User: The target is a MoaD/ThiS family protein from Aerophobetes bacterium.

Target sequence: MKVKVQLRLLKVNDDVEIELKESSTIRHLLEKLVSIYGDDLKKLIYSTRQRFGVMAIVNGERSKLDQKLKHKDELLLILPVVGG

Starting minibinder: NEEEEDEEIKKFEELFKELADEMLDASGVNSADKKRELKRFIREEFKKFRKKYAKARKAHGGSSRARKRFFLRRLADIFEALQEKILKLIRKAQ

Predicted structure:
């Protein structure tokens, strides 16, 4: 299945289409993004010192990371941090 | 429906106010004045968003996917503007 993602993850600002296995969750999408963008993204996403981690908005609603995605879902992923 | 969408927009405005407080606090240069300035900035950005979304609601009629894409793009734009605003406040403190 394919999903369209608007990425606003500090140093990764992009609009991309990502192919995922059927029944993938938002957490699976994050793992896929880490494999594509590398360790710098992994460190940003999995920091334990942030009150707010990566936040997902799916089809205009805030979603939990264990939510399953559907073909042609549209997402916004944000990381509410400032600076480098 | 339209009322549910308007309530969702209000929920995101409040969420962005919480994010702004947290992002400013984490920067180490927060003040009551800066927090008030950020809340006013967010209120103005969402005022613009509501106007644009009302137009998009008319233009995209029954196309739920097109309206949702427009919604997400506007939120992304507001988030970028918020980050830039906070960075400017941090630079002024230096």
């Amino acid at each position: 299945m394919k999903v369209k993602v608007q990425l606003r993850l500090l140093k990764v600002n992009d609009d991309v289409e990502i192919e995922l296995k059927e029944s993938s969750t938002i957490r699976h999408l994050l793992e896929k993004l880490v494999s594509i963008y590398g360790d710098d993204l992994k460190k940003l996403i999995y920091s334990t010192r942030q009150r707010f981690g990566v936040m997902a908005i799916v089809n205009g609603e805030r979603s939990k990371l264990d939510q399953k995605l559907k073909h042609k879902d549209e997402l916004l992923l944000i990381l509410p941090v400032v600076g480098g | 429906n339209e009322e549910e969408e308007d309530e969702e927009i209000k929920k995101f405005e409040e969420l962005f106010k919480e994010l702004a407080d947290e992002m400013l606090d984490a920067s180490g240069v927060n003040s009551a004045d800066k927090k008030r300035e950020l809340k006013r900035f967010i209120r103005e950005e969402f005022k613009k968003f509501r106007k644009k979304y009302a137009k998009a609601r008319k233009a995209h009629g029954g196309s739920s996917r097109a309206r949702k894409r427009f919604f997400l793009r506007r939120l992304a734009d507001i988030f970028e503007a918020l980050q830039e605003k906070i960075l400017k406040l941090i630079r002024k403190a230096q």

Advisor: Every structure and binding effect discussed here is computed, with nothing measured.

User: What happens if the binder's Leu19 goes to Ala and Ile90 to Asn?

Advisor: Leu19, in helix 1, rests against the target's Phe52, Met55 and Pro80, while Ile90, in helix 3, grazes its Val82. The variant is predicted to bind worse, so the starting design remains the incumbent. Ala19 only brushes Pro80 and Asn90 makes no lasting contact, probably leaving less hydrophobic surface buried.

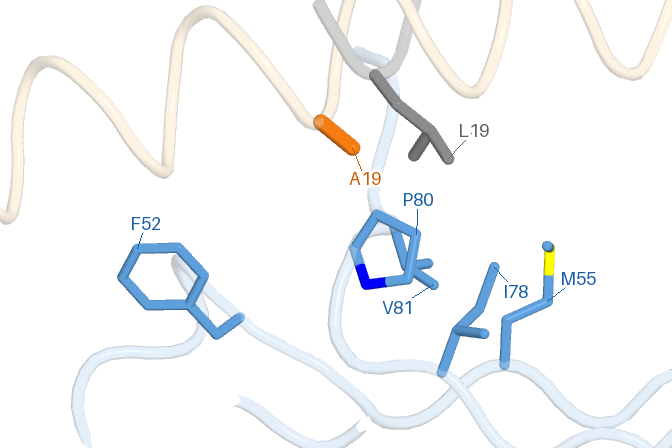
Leu19 to Ala near Phe52, Met55 and Pro80, with the old side chain gray, the new one orange and target residues blue. Here and below, any dashes link polar atoms that lie close in one sampled model; only those that persist from model to model count as bonds in the text.

User: What about Leu19 to Ile, with Glu80 to Met?

Advisor: Leu19 covers that same patch, and the binder's Glu80, in helix 3, forms a salt bridge with the target's Arg8. Predicted affinity increases, and both changes carry forward. Ile19 keeps the target's Phe52 and Met55, Met80 lies against Arg8, and the binder's Arg69 gains a backbone hydrogen bond with the target's Gln6. Nonpolar packing may make up for the salt bridge, though either change could be responsible.

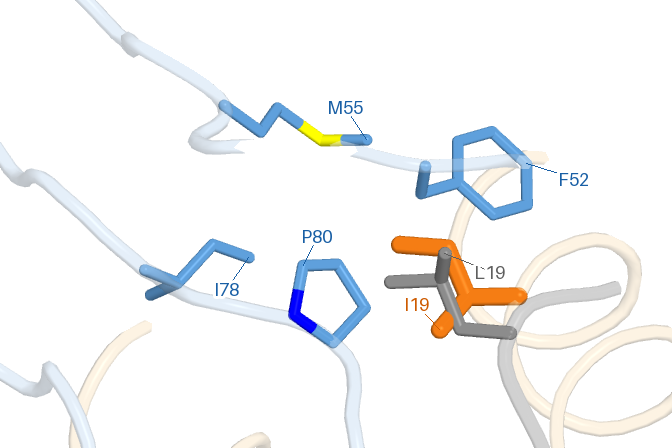
Leu19 to Ile beside the target's Phe52, Met55 and Pro80.

User: Next, the binder's Glu8 to Leu and Arg69 to Ala?

Advisor: Glu8 sits near the target's like-charged Glu61. Arg69 forms a salt bridge with the target's Glu74, bonds with Gln6 and lies near Lys4. The pair is expected to hurt badly and is dropped. Leu8 meets the target's Asn59, but Ala69 hardly reaches Glu74. Losing the arginine's polar contacts plausibly outweighs relief from charge repulsion.

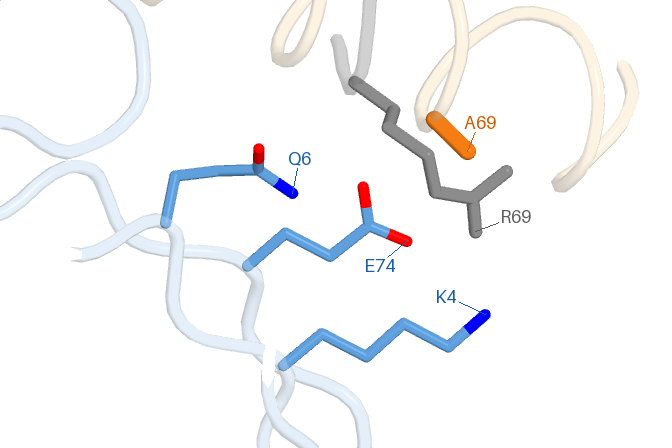
Arg69 to Ala with the target's Lys4, Gln6 and Glu74.

User: And Arg69 to Ala with Leu72 to Met?

Advisor: Near Arg69 and its salt bridge, the binder's Leu72 nestles among the target's Ile57, Glu74, Leu75 and Leu76. This is predicted to diminish binding, so the incumbent stays. Met72 keeps only Glu74 and Leu75, and the salt bridge is gone again. Two setbacks sharing Ala69 suggest the arginine matters, without isolating it.

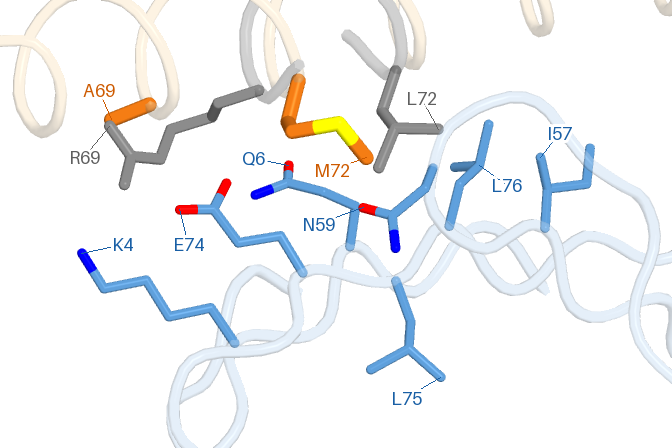
Leu72 to Met and Arg69 to Ala near the target's Gln6, Ile57 and Glu74.

User: How do the binder's Phe12 to Tyr and Glu22 to Lys fare?

Advisor: Phe12 contacts the target's Ile57, Gly60 and Glu61, while Glu22 touches its Phe52 and pairs with Arg51. Predicted affinity decreases sharply, and neither change is kept. No reliable bound structure emerges, so explanations are tentative: lysine could repel Arg51, and tyrosine's hydroxyl may be hard to accommodate.

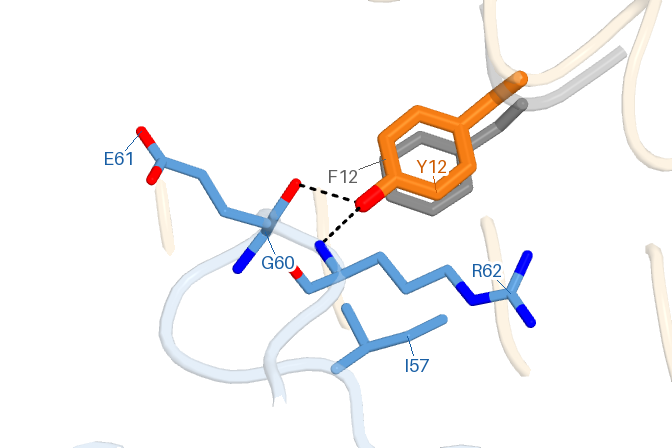
Phe12 to Tyr by the target's Ile57, Gly60 and Glu61.

User: What if the binder's Glu18 becomes Asp and Ile19 returns to Leu?

Advisor: Glu18 skims the target's Phe52, and Ile19 sits against Phe52 and Met55. The variant is predicted to bind worse and is set aside. Asp18 has no stable contact, Leu19 trades Phe52 for the target's Pro80, and Arg69 loses its bond with Gln6. Isoleucine may seat the binder better, although aspartate's poor fit in helices could also contribute.

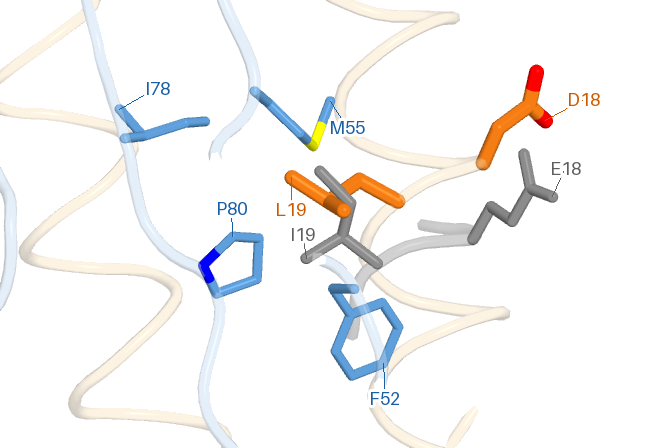
Ile19 to Leu and Glu18 to Asp near the target's Phe52, Met55 and Pro80.

User: Now the binder's Glu8 to His and Phe12 to Met?

Advisor: Glu8 faces the target's acidic Glu61, and Phe12 spans Ile57, Gly60 and Glu61. Together the changes are predicted to boost binding, giving a new incumbent. His8 hydrogen-bonds to Glu61 and the Asn59 backbone and touches Gly60, while Met12 retains all three neighbors. Replacing repulsion with hydrogen bonds is a likely reason, though methionine may contribute.

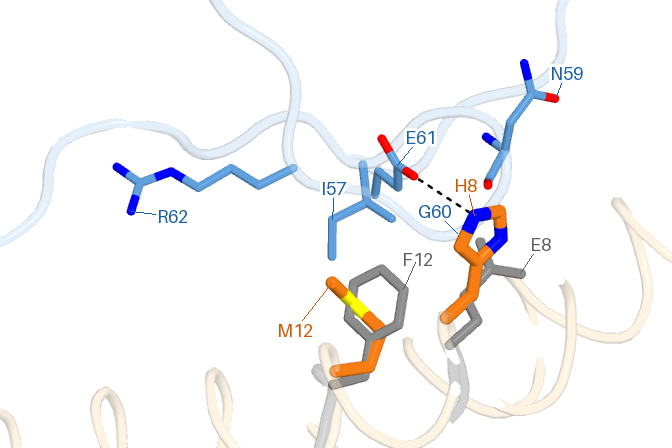
Phe12 to Met and Glu8 to His along the target's Ile57, Asn59, Gly60 and Glu61.

User: What do the binder's Ala76 to His and Gln83 to Phe do?

Advisor: Ala76 tucks against the target's Arg8 and Leu76, and Gln83 hydrogen-bonds to the backbone of its Val81. The variant is predicted to bind far worse and is discarded. Its placement is too uncertain to read contacts from. Histidine may crowd a tight spot, and phenylalanine's side chain cannot supply that bond.

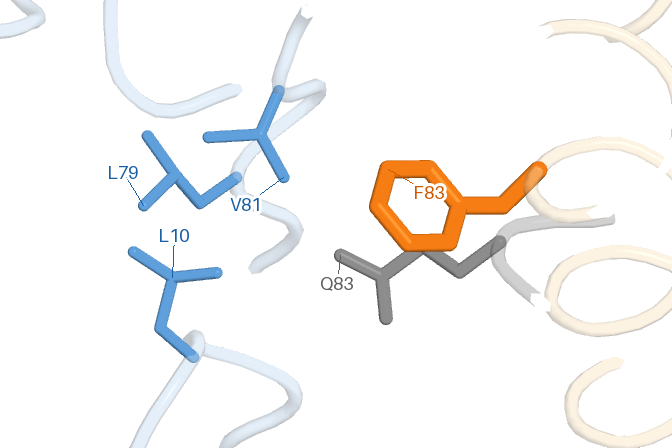
Gln83 to Phe near the target's Leu10, Leu79 and Val81.

User: And the binder's Lys11 to Gly with Phe79 to Glu?

Advisor: Lys11 just reaches the target's Glu61, whereas Phe79 lies across its Arg8, Ile78, Leu79 and Pro80. Predicted affinity decreases steeply, leaving the incumbent in place. The complex has no dependable arrangement. Glutamate would put charge on a largely nonpolar patch, and glycine may loosen helix 1.

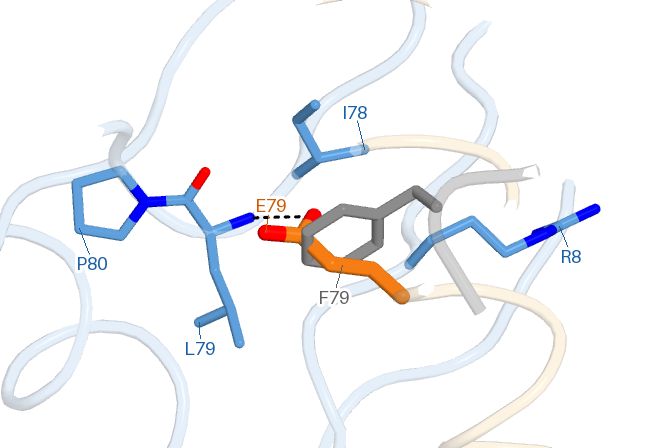
Phe79 to Glu among the target's Arg8, Ile78, Leu79 and Pro80.

User: What about Met12 to Leu with Phe79 to Asp?

Advisor: The binder's Met12 touches the target's Ile57, Gly60 and Glu61, and Phe79 covers the patch just described. These changes are expected to hurt greatly and are not kept. Again the binder finds no convincing position. Both acidic replacements suggest that nearby Arg8 cannot compensate for losing the ring, though each has a companion change.

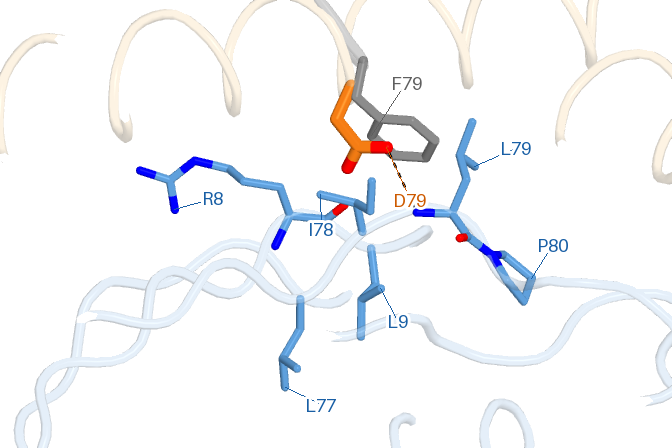
Phe79 to Asp with the target's Arg8, Ile78, Leu79 and Pro80.

User: Suppose the binder's Leu15 goes to Ile and Leu72 to Gln?

Advisor: Leu15 grazes the target's Arg62, and Leu72 contacts its Ile57, Glu74 and Leu75. This is predicted to diminish binding strongly, so the incumbent holds. Ile15 leans on Arg62, while Gln72 touches Glu74 and hydrogen-bonds to the backbones of Ile57 and Gly60. Those bonds may not repay the cost of burying a polar group in leucine's place.

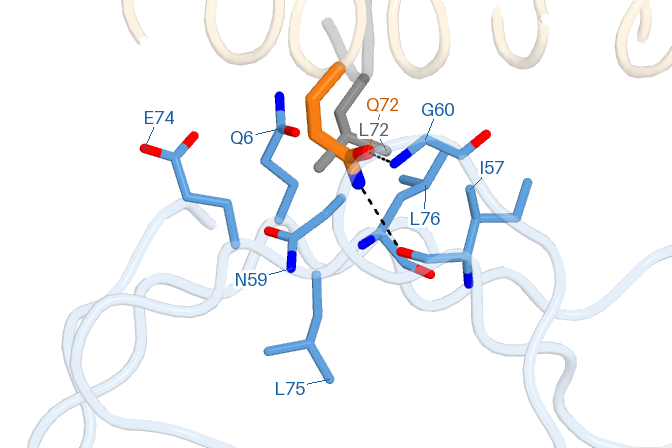
Leu72 to Gln near the target's Ile57, Gly60, Glu74 and Leu75.

User: How about the binder's Lys68 to Tyr and Phe71 to Lys?

Advisor: Lys68 hydrogen-bonds to the target's Asn59, and Phe71 rests on its Gly60. The variant is predicted to bind worse and is dropped. Tyr68 lies against the target's Glu74, Lys71 finds no steady partner, and His8 loses Asn59 and Gly60. Glycine leaves backbone exposed, which a flat ring probably covers better than lysine does.

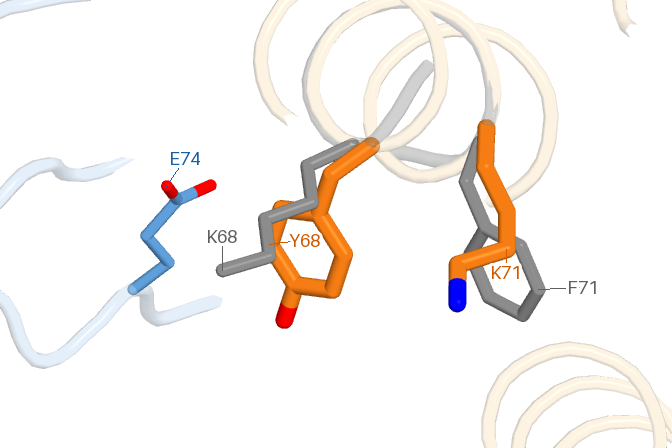
Lys68 to Tyr and Phe71 to Lys with the target's Glu74, the old binder overlaid on the new pose.

User: Next, the binder's Ile19 to Phe and Leu87 to Thr?

Advisor: Ile19 here contacts the target's Met55 and Pro80, and Leu87 its Val82. Predicted affinity decreases markedly, and the incumbent stands. Phe19 additionally reaches the target's Ile78, but Thr87 lets go of Val82 and the binder's Leu72 loses Ile57. The ring may displace the binder, or threonine may simply be too short.

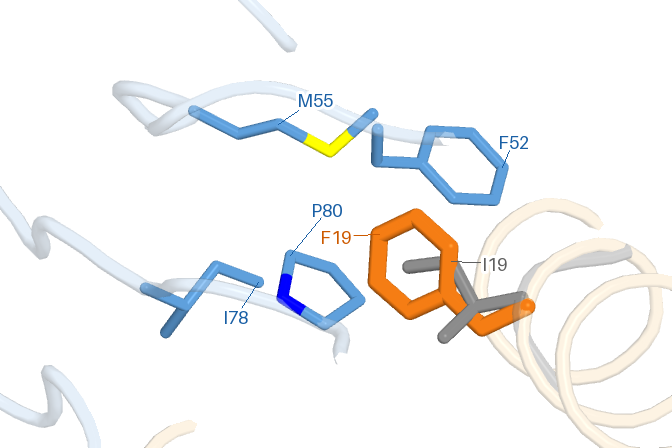
Ile19 to Phe among the target's Phe52, Met55, Ile78 and Pro80.

User: What happens with the binder's Glu4 to Arg and Lys68 to Ala?

Advisor: Glu4 has no regular target contact, and Lys68 bonds to the target's Asn59. The pair is expected to help, and both changes join the incumbent. Arg4 also stays clear of the target, Ala68 only brushes Glu74, and His8 loses Asn59 and Gly60. The contacts do not explain the gain, but the Asn59 bonds appear dispensable.

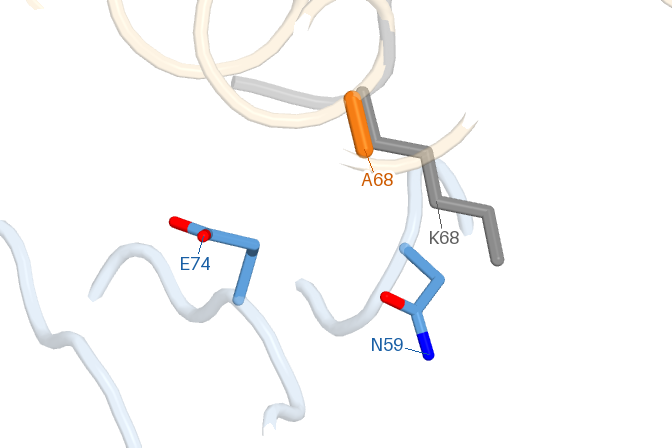
Lys68 to Ala near the target's Asn59 and Glu74.

User: And the binder's Leu72 to Phe with Met80 to Arg?

Advisor: Leu72 fits among the target's Ile57, Glu74, Leu75 and Leu76, and Met80 lies along its Arg8. The variant is predicted to bind much worse and is discarded. Phe72 keeps Glu74 but otherwise shifts to Asn59 and Gly60, while Arg80 makes no lasting contact. The ring may not fit leucine's niche, and the two arginines could repel.

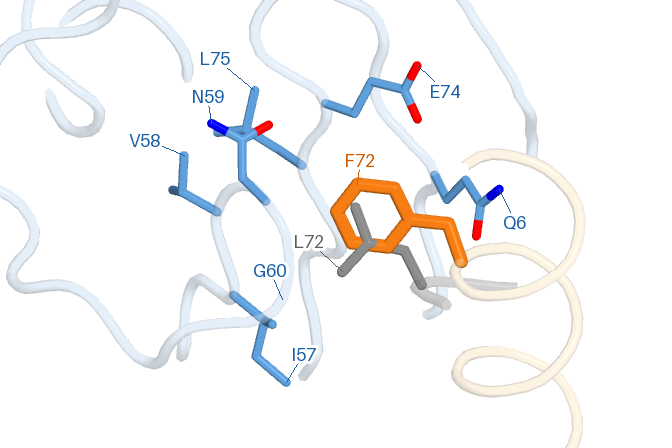
Leu72 to Phe by the target's Ile57, Asn59, Gly60 and Glu74.

User: What about the binder's Leu15 to Ala and Ile19 to Arg?

Advisor: Leu15 leans on the target's Arg62, and Ile19 on its Met55. The changes are predicted to diminish binding severely, so neither stays. No trustworthy bound structure results. Plausibly, alanine removes packing while arginine brings charge to a hydrophobic patch.

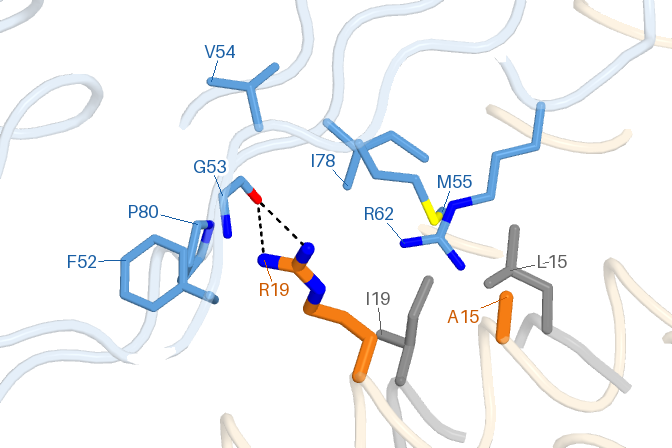
Ile19 to Arg and Leu15 to Ala near the target's Phe52, Met55 and Arg62.

User: How do the binder's Glu14 to Gln, Lys35 to His and Leu87 to Arg fare?

Advisor: Glu14 and Lys35, the latter in helix 2, have no steady target partners, while Leu87 touches the target's Val82. Predicted affinity increases, and all three carry forward. Gln14 and His35 remain off the interface, but Arg87 keeps its Val82 contact and hydrogen-bonds to that residue's backbone. A long chain with a polar tip seems to suit this spot, though the other changes may help indirectly.

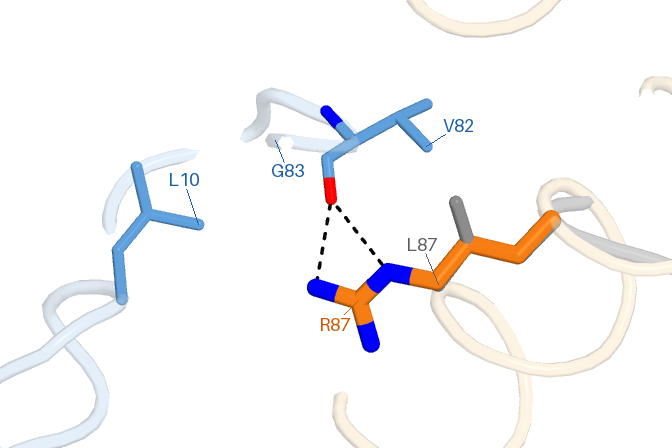
Leu87 to Arg beside the target's Leu10, Val82 and Gly83.

User: Now the binder's Leu15 to Phe, Met80 to Val and Gln83 to Asn?

Advisor: Leu15 contacts the target's Arg62 and Met80 its Arg8, while Gln83 bonds to the Val81 backbone and touches Val82. The combination is expected to hurt considerably and is dropped. Phe15 adds the target's Met55 and Ile57, and Asn83 bonds to the Val81 and Gly83 backbones. However, Val80 scarcely reaches Arg8 and Arg87 loses its hydrogen bond, so the shorter side chains may unsettle helix 3.

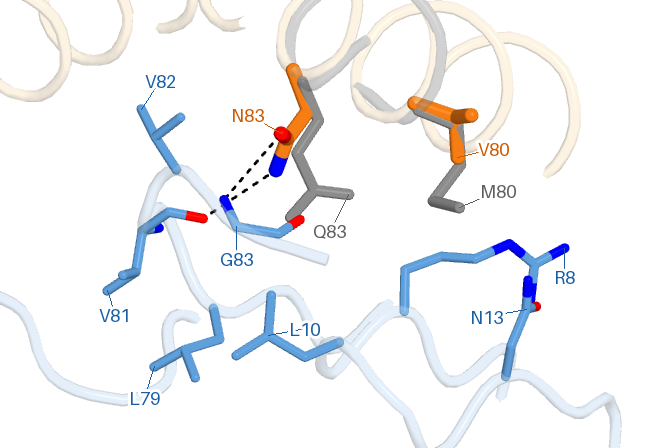
Gln83 to Asn and Met80 to Val near the target's Arg8, Val81, Val82 and Gly83.

User: And the binder's Ser27 to Gly, Arg57 to Gln and Phe71 to Leu?

Advisor: Of these, only Phe71 consistently touches the target, at Gly60. The variant is predicted to bind far worse, and the incumbent remains. Gly27 grazes the target's Val82, Gln57 stays away, and Leu71 loses Gly60. As with Lys71, losing the ring is a plausible cause, although glycine could also weaken helix 1.

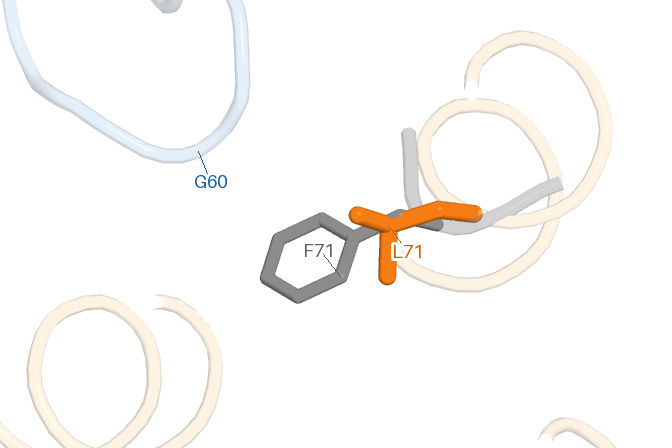
Phe71 to Leu by the target's Gly60.

User: Which design is best overall?

Advisor: It is the incumbent carrying Arg4, His8, Met12, Gln14, Ile19, His35, Ala68, Met80 and Arg87. It is predicted to bind far better than the start, with a confidently modelled interface.

Final sequence: NEEREDEHIKKMEQLFKEIADEMLDASGVNSADKHRELKRFIREEFKKFRKKYAKARKAHGGSSRARARFFLRRLADIFMALQEKIRKLIRKAQ

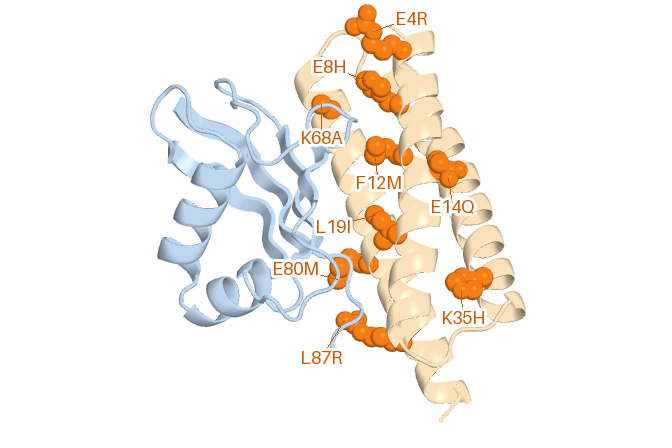
The final complex, with the target pale blue, the binder pale orange and side chains differing from the start as orange spheres.

User: What does this target want from a binder?

Advisor: The predictions favor hydrophobic packing from helices 1 and 3, edged with polar contacts, though no change is tested alone. On helix 1, they favor His8 bonding to the target's Glu61, Met12 against Ile57, Leu15 against Arg62 and Ile19 against Met55. The binder's unchanged Met23 covers the target's Pro80 through Val82.

On helix 3, they favor Arg69 pairing with the target's Glu74, Phe71 over Gly60, Leu72 beside Ile57 and Phe79 across Ile78 through Pro80. A small Ala76 and a long, uncharged Met80 sit against the target's Arg8, while Gln83 and Arg87 reach the backbone of its Val81 and Val82.

They disfavor charge at binder positions 19 and 79, shortening Arg69, replacing Leu72 or Phe71, added bulk at 19 or 76, and like charges facing the target's Arg8, Arg51 or Glu61. New contacts that come at the expense of established ones often accompany weaker predicted binding.